User: The surface this nanobody covers lies on a metal-sulfur cluster assembly factor and consists mainly of a leucine-bearing loop near the N-terminus and a helix near the C-terminus.

Target sequence: MVTKPQIEEALKQCYDPELLIDVWTLGLIYDIKIIPLEHKGTDEKNNTADNLTAFANLEITMTFTFPGCPYGPMLVEDITSKLKAIPGVKDVKLNVVFEPPWKPSDELRAMLGV

Starting nanobody: QVQLQESGGGLVQAGGSLRLSCAASGYTSSISASGWYRQAPGKEREFVAAIYGNGTTGYADSVKGRFTISRDNAKNTVYLQMNSLKPEDTAVYYCAAVTVEYHDKDHYWGQGTQVTVSS

Predicted complex (target, then binder):
Amino acid sequence: MVTKPQIEEALKQCYDPELLIDVWTLGLIYDIKIIPLEHKGTDEKNNTADNLTAFANLEITMTFTFPGCPYGPMLVEDITSKLKAIPGVKDVKLNVVFEPPWKPSDELRAMLGV
Amino acid sequence: QVQLQESGGGLVQAGGSLRLSCAASGYTSSISASGWYRQAPGKEREFVAAIYGNGTTGYADSVKGRFTISRDNAKNTVYLQMNSLKPEDTAVYYCAAVTVEYHDKDHYWGQGTQVTVSS
């Protein structure tokens, strides 16, 4: 089954065009839910533990650096496609929220020189 | 206002090298990050590399170890050294810059320069 480290690595490849920094380092990811998929009516003859790949849906709560970001749709699509590329991920739901409002960390401010 | 002009694109054989330049002009003192994106035909624009105000750098996994971003502050110019080029690197390369000033954040793109890697 997909793990949180695998999700983190994928998110570190998703760069926010507004700041040129990946969404993980920016602190845009508020929550990660891994929802295991249930095997209904599993055929015993074709189903062994060694041959099974457990599947899951992902539910990601995230924000943008500001609500009117013109690159929002591009970023959502990039995140969705990279998370769906992880083995065992079936579907991805992104919940974009603006509460609490995003603010940059001290580390991020030092990195940008602000 | 910041204007960005890319140069250094062209045709190169696989395994070759190319260096892109991005000259910034105008109000450049507020630039907090500079970087490169690329877009291949029929594909989405994707991140390549960035250099930040404190000098740290970031790279897409697909170019890590082959591409190097650098900056010459005296010339207001950012460079992308591209080594071990592959046909998959064929794209229009866009320079980007971000200014951050108090509450204001602005983002600028260049016009793009074509890189074509033949097999």
């Amino acid at each position: 089954m997909v793990t949180k480290p695998q999700i983190e690595e994928a998110l570190k490849q998703c760069y926010d065009p507004e700041l040129l920094i990946d969404v993980w380092t920016l602190g845009l990811i508020y929550d990660i839910k891994i929802i295991p998929l249930e095997h209904k009516g599993t055929d015993e003859k074709n189903n062994t533990a060694d041959n099974l790949t457990a599947f899951a849906n992902l539910e990601i709560t995230m924000t943008f650096t500001f609500p009117g970001c013109p690159y929002g749709p591009m970023l959502v699509e990039d995140i969705t496609s990279k998370l769906k590329a992880i083995p065992g991920v079936k579907d991805v739901k992104l919940n974009v929220v603006f509460e609490p409002p995003w603010k940059p960390s001290d580390e991020l401010r030092a990195m940008l020189g602000v | 206002q910041v204007q960005l002009q890319e140069s250094g694109g062209g045709l190169v054989q696989a395994g070759g090298s190319l260096r892109l330049s991005c000259a910034a002009s105008g109000y450049t003192s507020s630039i907090s990050a500079s970087g490169w994106y690329r877009q291949a035909p029929g594909k989405e624009r994707e991140f390549v590399a960035a250099i930040y105000g404190n000098g740290t750098t970031g790279y897409a996994d697909s170019v890590k170890g082959r591409f190097t971003i650098s900056r010459d502050n005296a010339k207001n110019t950012v460079y992308l050294q591209m080594n071990s080029l592959k046909p998959e690197d064929t794209a229009v390369y866009y320079c980007a810059a971000v200014t951050v000033e108090y509450h204001d954040k602005d983002h600028y793109w260049g016009q793009g320069t074509q890189v074509t890697v033949s097999s």

How do the two meet?

Advisor: Every structure and binding effect described here is a computed prediction, not a measurement. Numbering runs sequentially along each chain, without an antibody numbering scheme.

Target L20, in the loop, is surrounded by binder A33, Y37, Y52, A96 and V98. At the helix, binder S32, G53 and N54 hydrogen-bond to the backbone of target M111 or L112. The binder's framework also contributes, with F47 against target Y15 and D61 hydrogen-bonded to target Q13. Each variant is compared with the running best, initially this design.

User: What does A to Y at position 33 do?

Advisor: It is computed to be strongly unfavorable. In CDR1, the methyl group of A33 rests against target L20, while the tyrosine variant has no reliable bound pose. There is probably too little room beside the leucine for a ring.

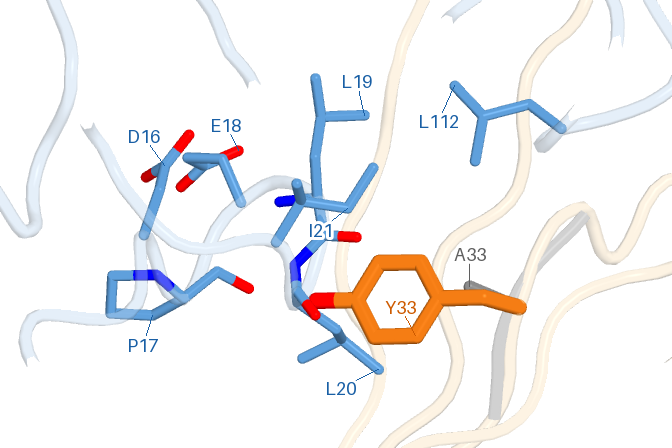
A to Y at position 33, overlaid on the earlier pose near target L19, L20 and I21, with the old side chain gray, the new one orange and target residues blue. Throughout, dashed lines are the polar contacts of just the one model drawn; the text counts only contacts that most of the models share.

User: How about Y to S at position 52 with T to E at position 56?

Advisor: This CDR2 pair is computed to be highly unfavorable. Binder Y52 hydrogen-bonds to the backbone of target L20 and lies against target L20, I21 and M111, whereas binder T56 only grazes M111. The variant cannot be placed with confidence. Losing the ring is a plausible cause, though this pair does not separate the mutations.

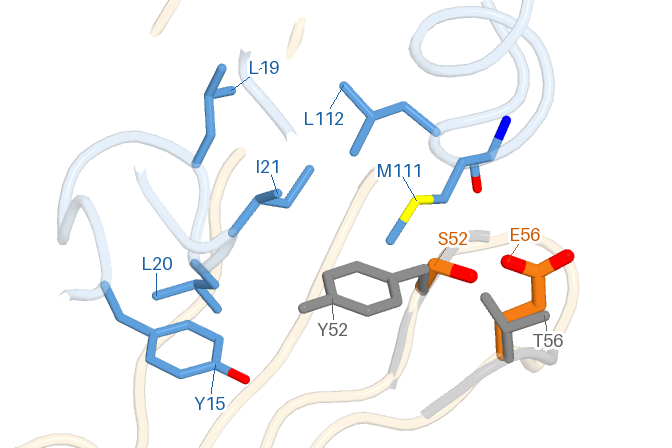
Y to S at position 52 and T to E at position 56, overlaid on the earlier pose near target L20, I21 and M111.

User: And A to F at position 33 with G to D at position 35?

Advisor: Together they are computed to be very unfavorable. Both CDR1 positions face target L20, A33 directly and G35 marginally, and the variant's binding arrangement is uncertain. Crowding by the ring, a carboxylate buried beside leucine, or both could be responsible.

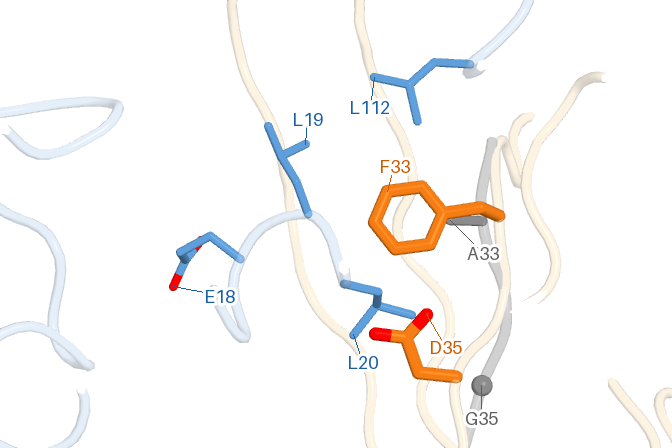
A to F at position 33 and G to D at position 35, overlaid on the earlier pose near target E18, L19 and L20.

User: What about Y to F at position 52 with G to E at position 58?

Advisor: The combination is computed to be unfavorable, so the starting design remains the running best. Phenylalanine keeps the ring but lacks the hydroxyl for bonding to the backbone of target L20. Glutamate adds size and charge where binder G58 just brushes target Y15. With no dependable pose, neither mutation can be singled out.

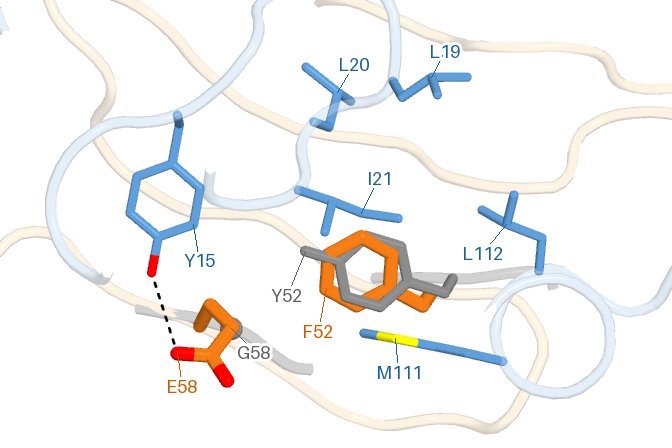
Y to F at position 52 and G to E at position 58, with target Y15, L20, I21 and M111.

User: What happens with G to R at position 53?

Advisor: This mutation is computed to be favorable, and the variant becomes the running best. In CDR2, G53 makes a backbone-to-backbone hydrogen bond with target M111, while arginine instead leans on target L112. Its long aliphatic stem may cover the leucine while leaving the charged tip in water.

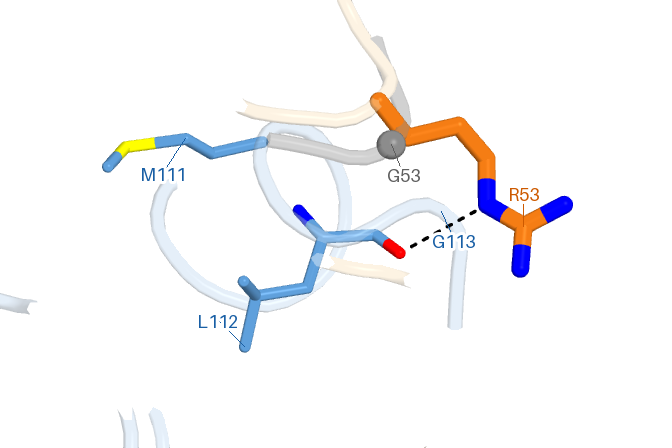
G to R at position 53, with target M111, L112 and G113.

User: How does Y to S at position 52 fare alone?

Advisor: Alone it is computed to be strongly unfavorable, and no trustworthy pose emerges. Serine has a hydroxyl but is probably too short to reach the backbone of target L20 or to span the gap between loop and helix. Here the penalty appears without any mutation at binder position 56.

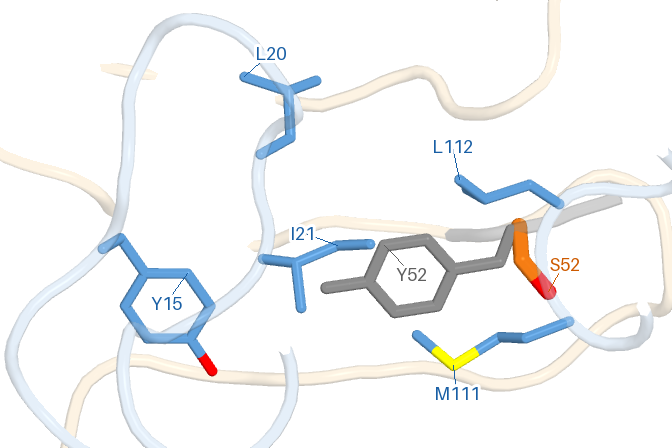
Y to S at position 52, overlaid on the earlier pose near target L20, I21 and M111.

User: And N to W at position 54?

Advisor: Tryptophan there is computed to be highly unfavorable. N54, in CDR2, sits against target M111, and their backbones share a hydrogen bond. The variant has no well-defined placement, perhaps because the bulky indole prevents that close approach.

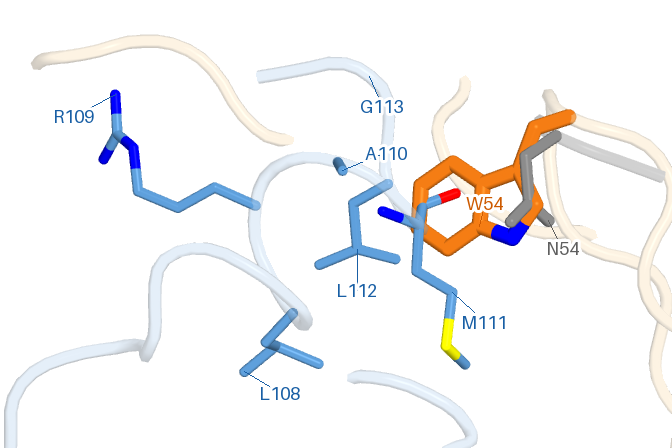
N to W at position 54, overlaid on the earlier pose near target A110, M111 and L112.

User: What does R to F at position 53 give?

Advisor: The swap is computed to be very unfavorable, and binder R53 stays. Arginine contacts target L112, but with phenylalanine the complex is not reliably modelled. Since the position accepts both glycine and arginine, the trouble may be the ring's rigid, broad shape.

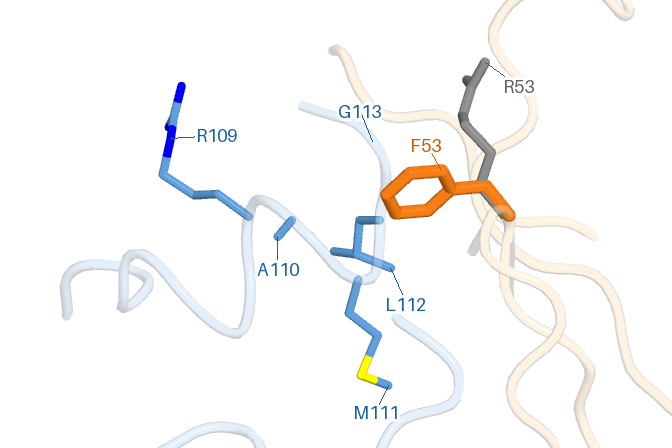
R to F at position 53, overlaid on the earlier pose near target M111, L112 and G113.

User: How about V to F at position 98?

Advisor: It is computed to be strongly unfavorable. In the running best, this CDR3 valine nestles against target E18, L19 and L20, and replacing it leaves the pose uncertain. Both side chains are nonpolar, so excess bulk is the likelier problem.

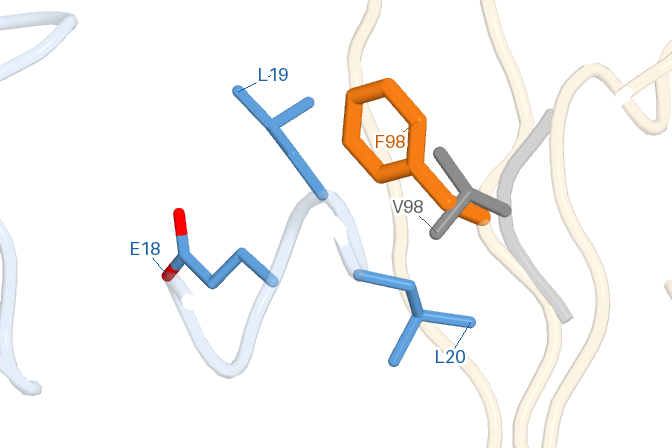
V to F at position 98, with target E18, L19 and L20.

User: What about T to S at position 56 with H to D at position 103?

Advisor: The pair is computed to be favorable, and both mutations join R53 in the running best. Binder position 56 only skims target M111 before and after, and position 103, in CDR3, has no consistent target contact with either side chain. The contacts do not explain the gain, and neither mutation can take the credit alone.

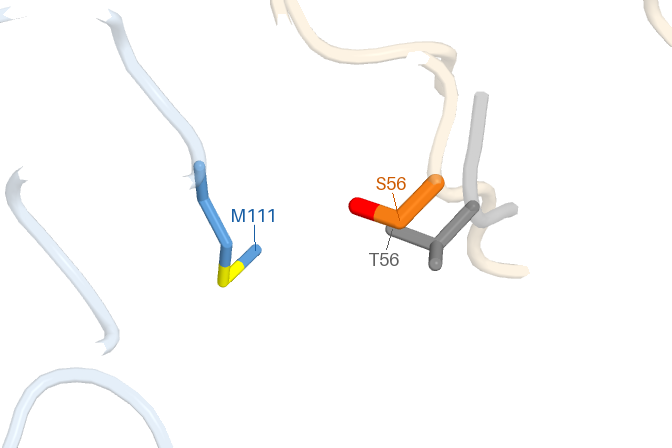
T to S at position 56, with target M111.

User: And K to F at position 105?

Advisor: Phenylalanine here is computed to be strongly favorable and is carried into the running best. Just before the mutation, this CDR3 lysine hydrogen-bonds to target T65. The ring instead settles against target L19, W102 and L112, a nonpolar patch that probably suits it better than a charged side chain.

Contacts shift elsewhere too. Binder Y37 gains hydrogen bonds to the backbone of target D16 and E18 and presses against E18, while binder Y52 loses its packing with target L20 and I21.

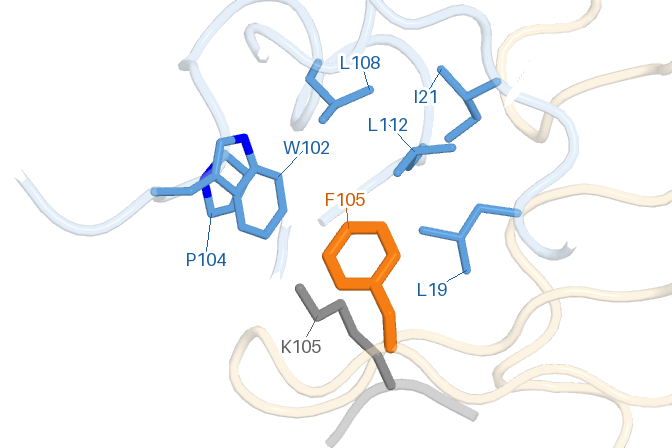
K to F at position 105, with the old binder overlaid on the new pose near target L19, W102 and L112.

User: What does N to G at position 54 do?

Advisor: It is computed to be about neutral, so N54 is retained. Glycine keeps the backbone hydrogen bond with target M111 but gives up the packing against it, and binder R53 loses a hydrogen bond it now makes to the backbone of target L112. The asparagine side chain therefore seems dispensable.

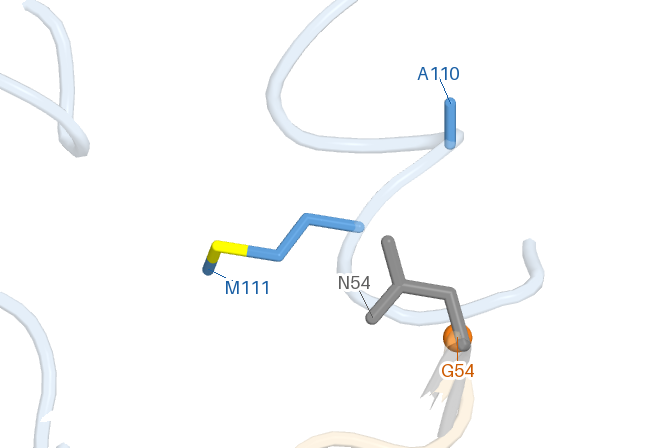
N to G at position 54, with target A110 and M111.

User: How do S to L at position 34 and A to Y at position 50 fare together?

Advisor: They are computed to be highly unfavorable. Binder A50, in CDR2, contacts target L20, which S34 in CDR1 scarcely reaches. The variant cannot be positioned reliably. Either enlargement might crowd the space around that leucine or disturb the nanobody's own packing.

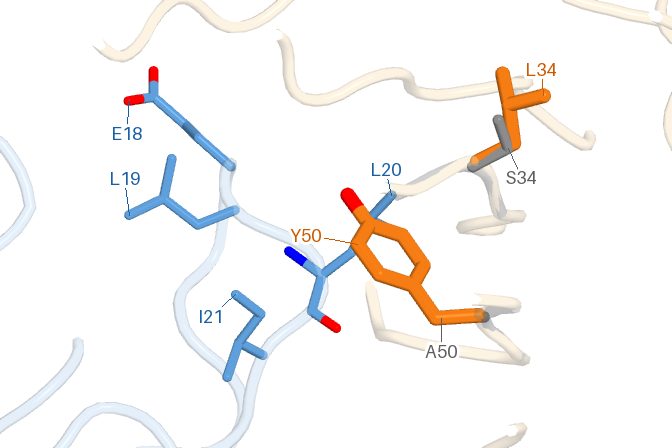
S to L at position 34 and A to Y at position 50, overlaid on the earlier pose near target L19, L20 and I21.

User: And A to L at position 33 with G to K at position 35?

Advisor: This variant is computed to be very unfavorable and has no convincing pose. The mutations replace small residues facing target L20 with a branched chain and a long, charged one. Crowding is a reasonable inference, although each mutation's share is unknown.

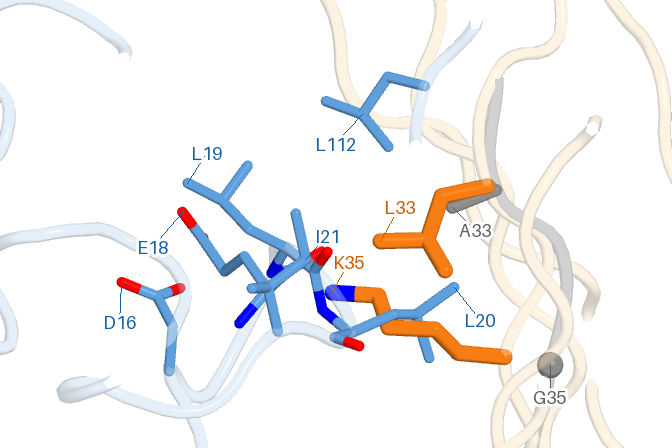
A to L at position 33 and G to K at position 35, overlaid on the earlier pose near target E18, L19 and L20.

User: What about N to D at position 54?

Advisor: The effect is computed to be essentially neutral, and the running best stands. Aspartate is close to asparagine in shape and preserves both the backbone hydrogen bond and the packing with target M111. The added charge appears to matter little.

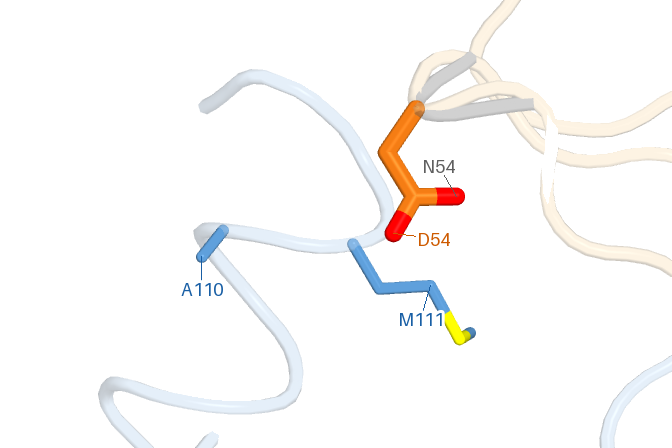
N to D at position 54, with target A110 and M111.

User: What happens with Y to N at position 59?

Advisor: It is computed to make little difference and is not kept. The backbone of Y59, in CDR2, hydrogen-bonds to target Q13, while asparagine makes only glancing contact with target Q13 and Y15. That bond probably contributes little.

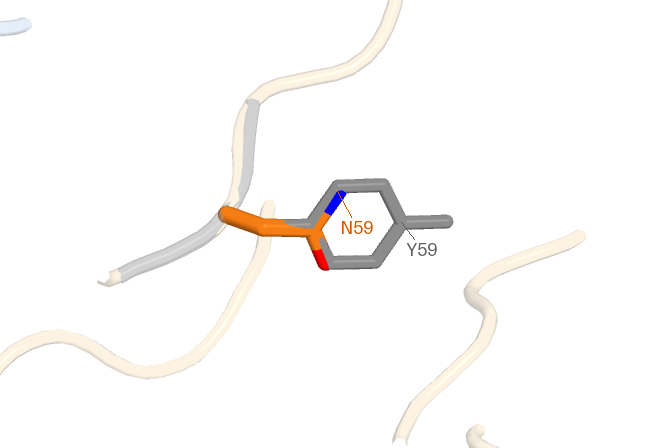
Y to N at position 59, with no target residue close enough to be drawn.

User: How about V to W at position 100?

Advisor: This mutation is computed to be roughly neutral, so valine stays. In CDR3, V100 touches target V114, and tryptophan extends that contact to target W102 and P104. There seems to be room for a large ring, but the wider contact brings no clear gain in predicted binding.

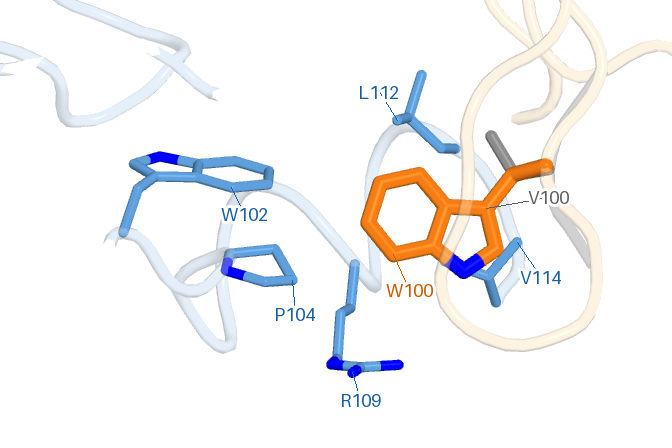
V to W at position 100, with target W102, P104 and V114.

User: And G to W at position 35?

Advisor: That variant is computed to be strongly unfavorable. Binder G35 lies just within reach of target L20, and with tryptophan no credible pose is found. Glycine's value here is probably the space it leaves, which also fits the paired variants carrying aspartate or lysine.

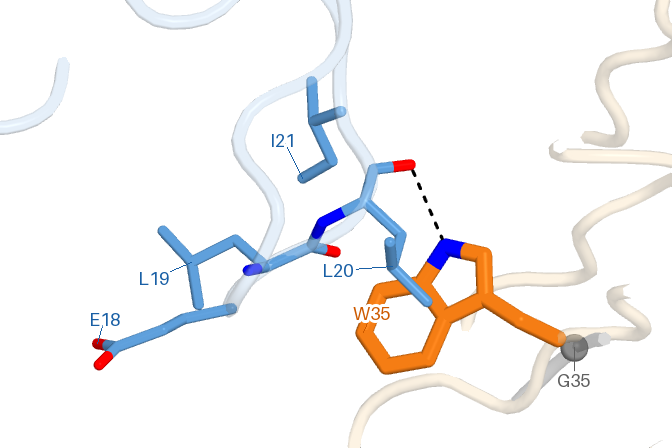
G to W at position 35, overlaid on the earlier pose near target E18, L19, L20 and I21.

User: Which design comes out best overall?

Advisor: It combines G to R at position 53, T to S at position 56, H to D at position 103 and K to F at position 105. Relative to the start it is computed to be strongly favorable, with a confidently predicted interface.

Its sequence: QVQLQESGGGLVQAGGSLRLSCAASGYTSSISASGWYRQAPGKEREFVAAIYRNGSTGYADSVKGRFTISRDNAKNTVYLQMNSLKPEDTAVYYCAAVTVEYDDFDHYWGQGTQVTVSS

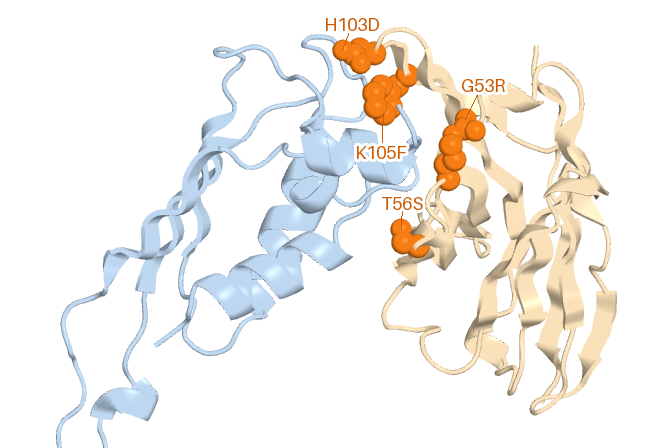
The whole final complex, with the target pale blue, the binder pale orange and side chains that differ from the start as orange spheres.

User: What does this target want from a binder?

Advisor: The predictions favor a close-fitting pocket for target L20, with small binder residues at 33, 35 and 50 and a compact valine at 98. Binder Y37 and Y52 hydrogen-bond to the target loop's backbone, and Y52 also reaches target M111. Phenylalanine at binder position 105, against target L19, W102 and L112, gives the largest predicted gain.

Along the helix, arginine is preferred at binder position 53, while 54 accepts asparagine, aspartate or glycine, all keeping the backbone bond to target M111. Binder S56 and D103 are favored as a pair. In the final model D103 forms a salt bridge with target R109, though it has no steady contact when first introduced. Binder positions 59 and 100 tolerate the substitutions tried.

The predictions argue against aromatic rings at binder positions 33, 35, 53, 54 and 98, and against serine at 52. Enlarging 34 and 50 together is also disfavored, as is phenylalanine at 52 combined with glutamate at 58.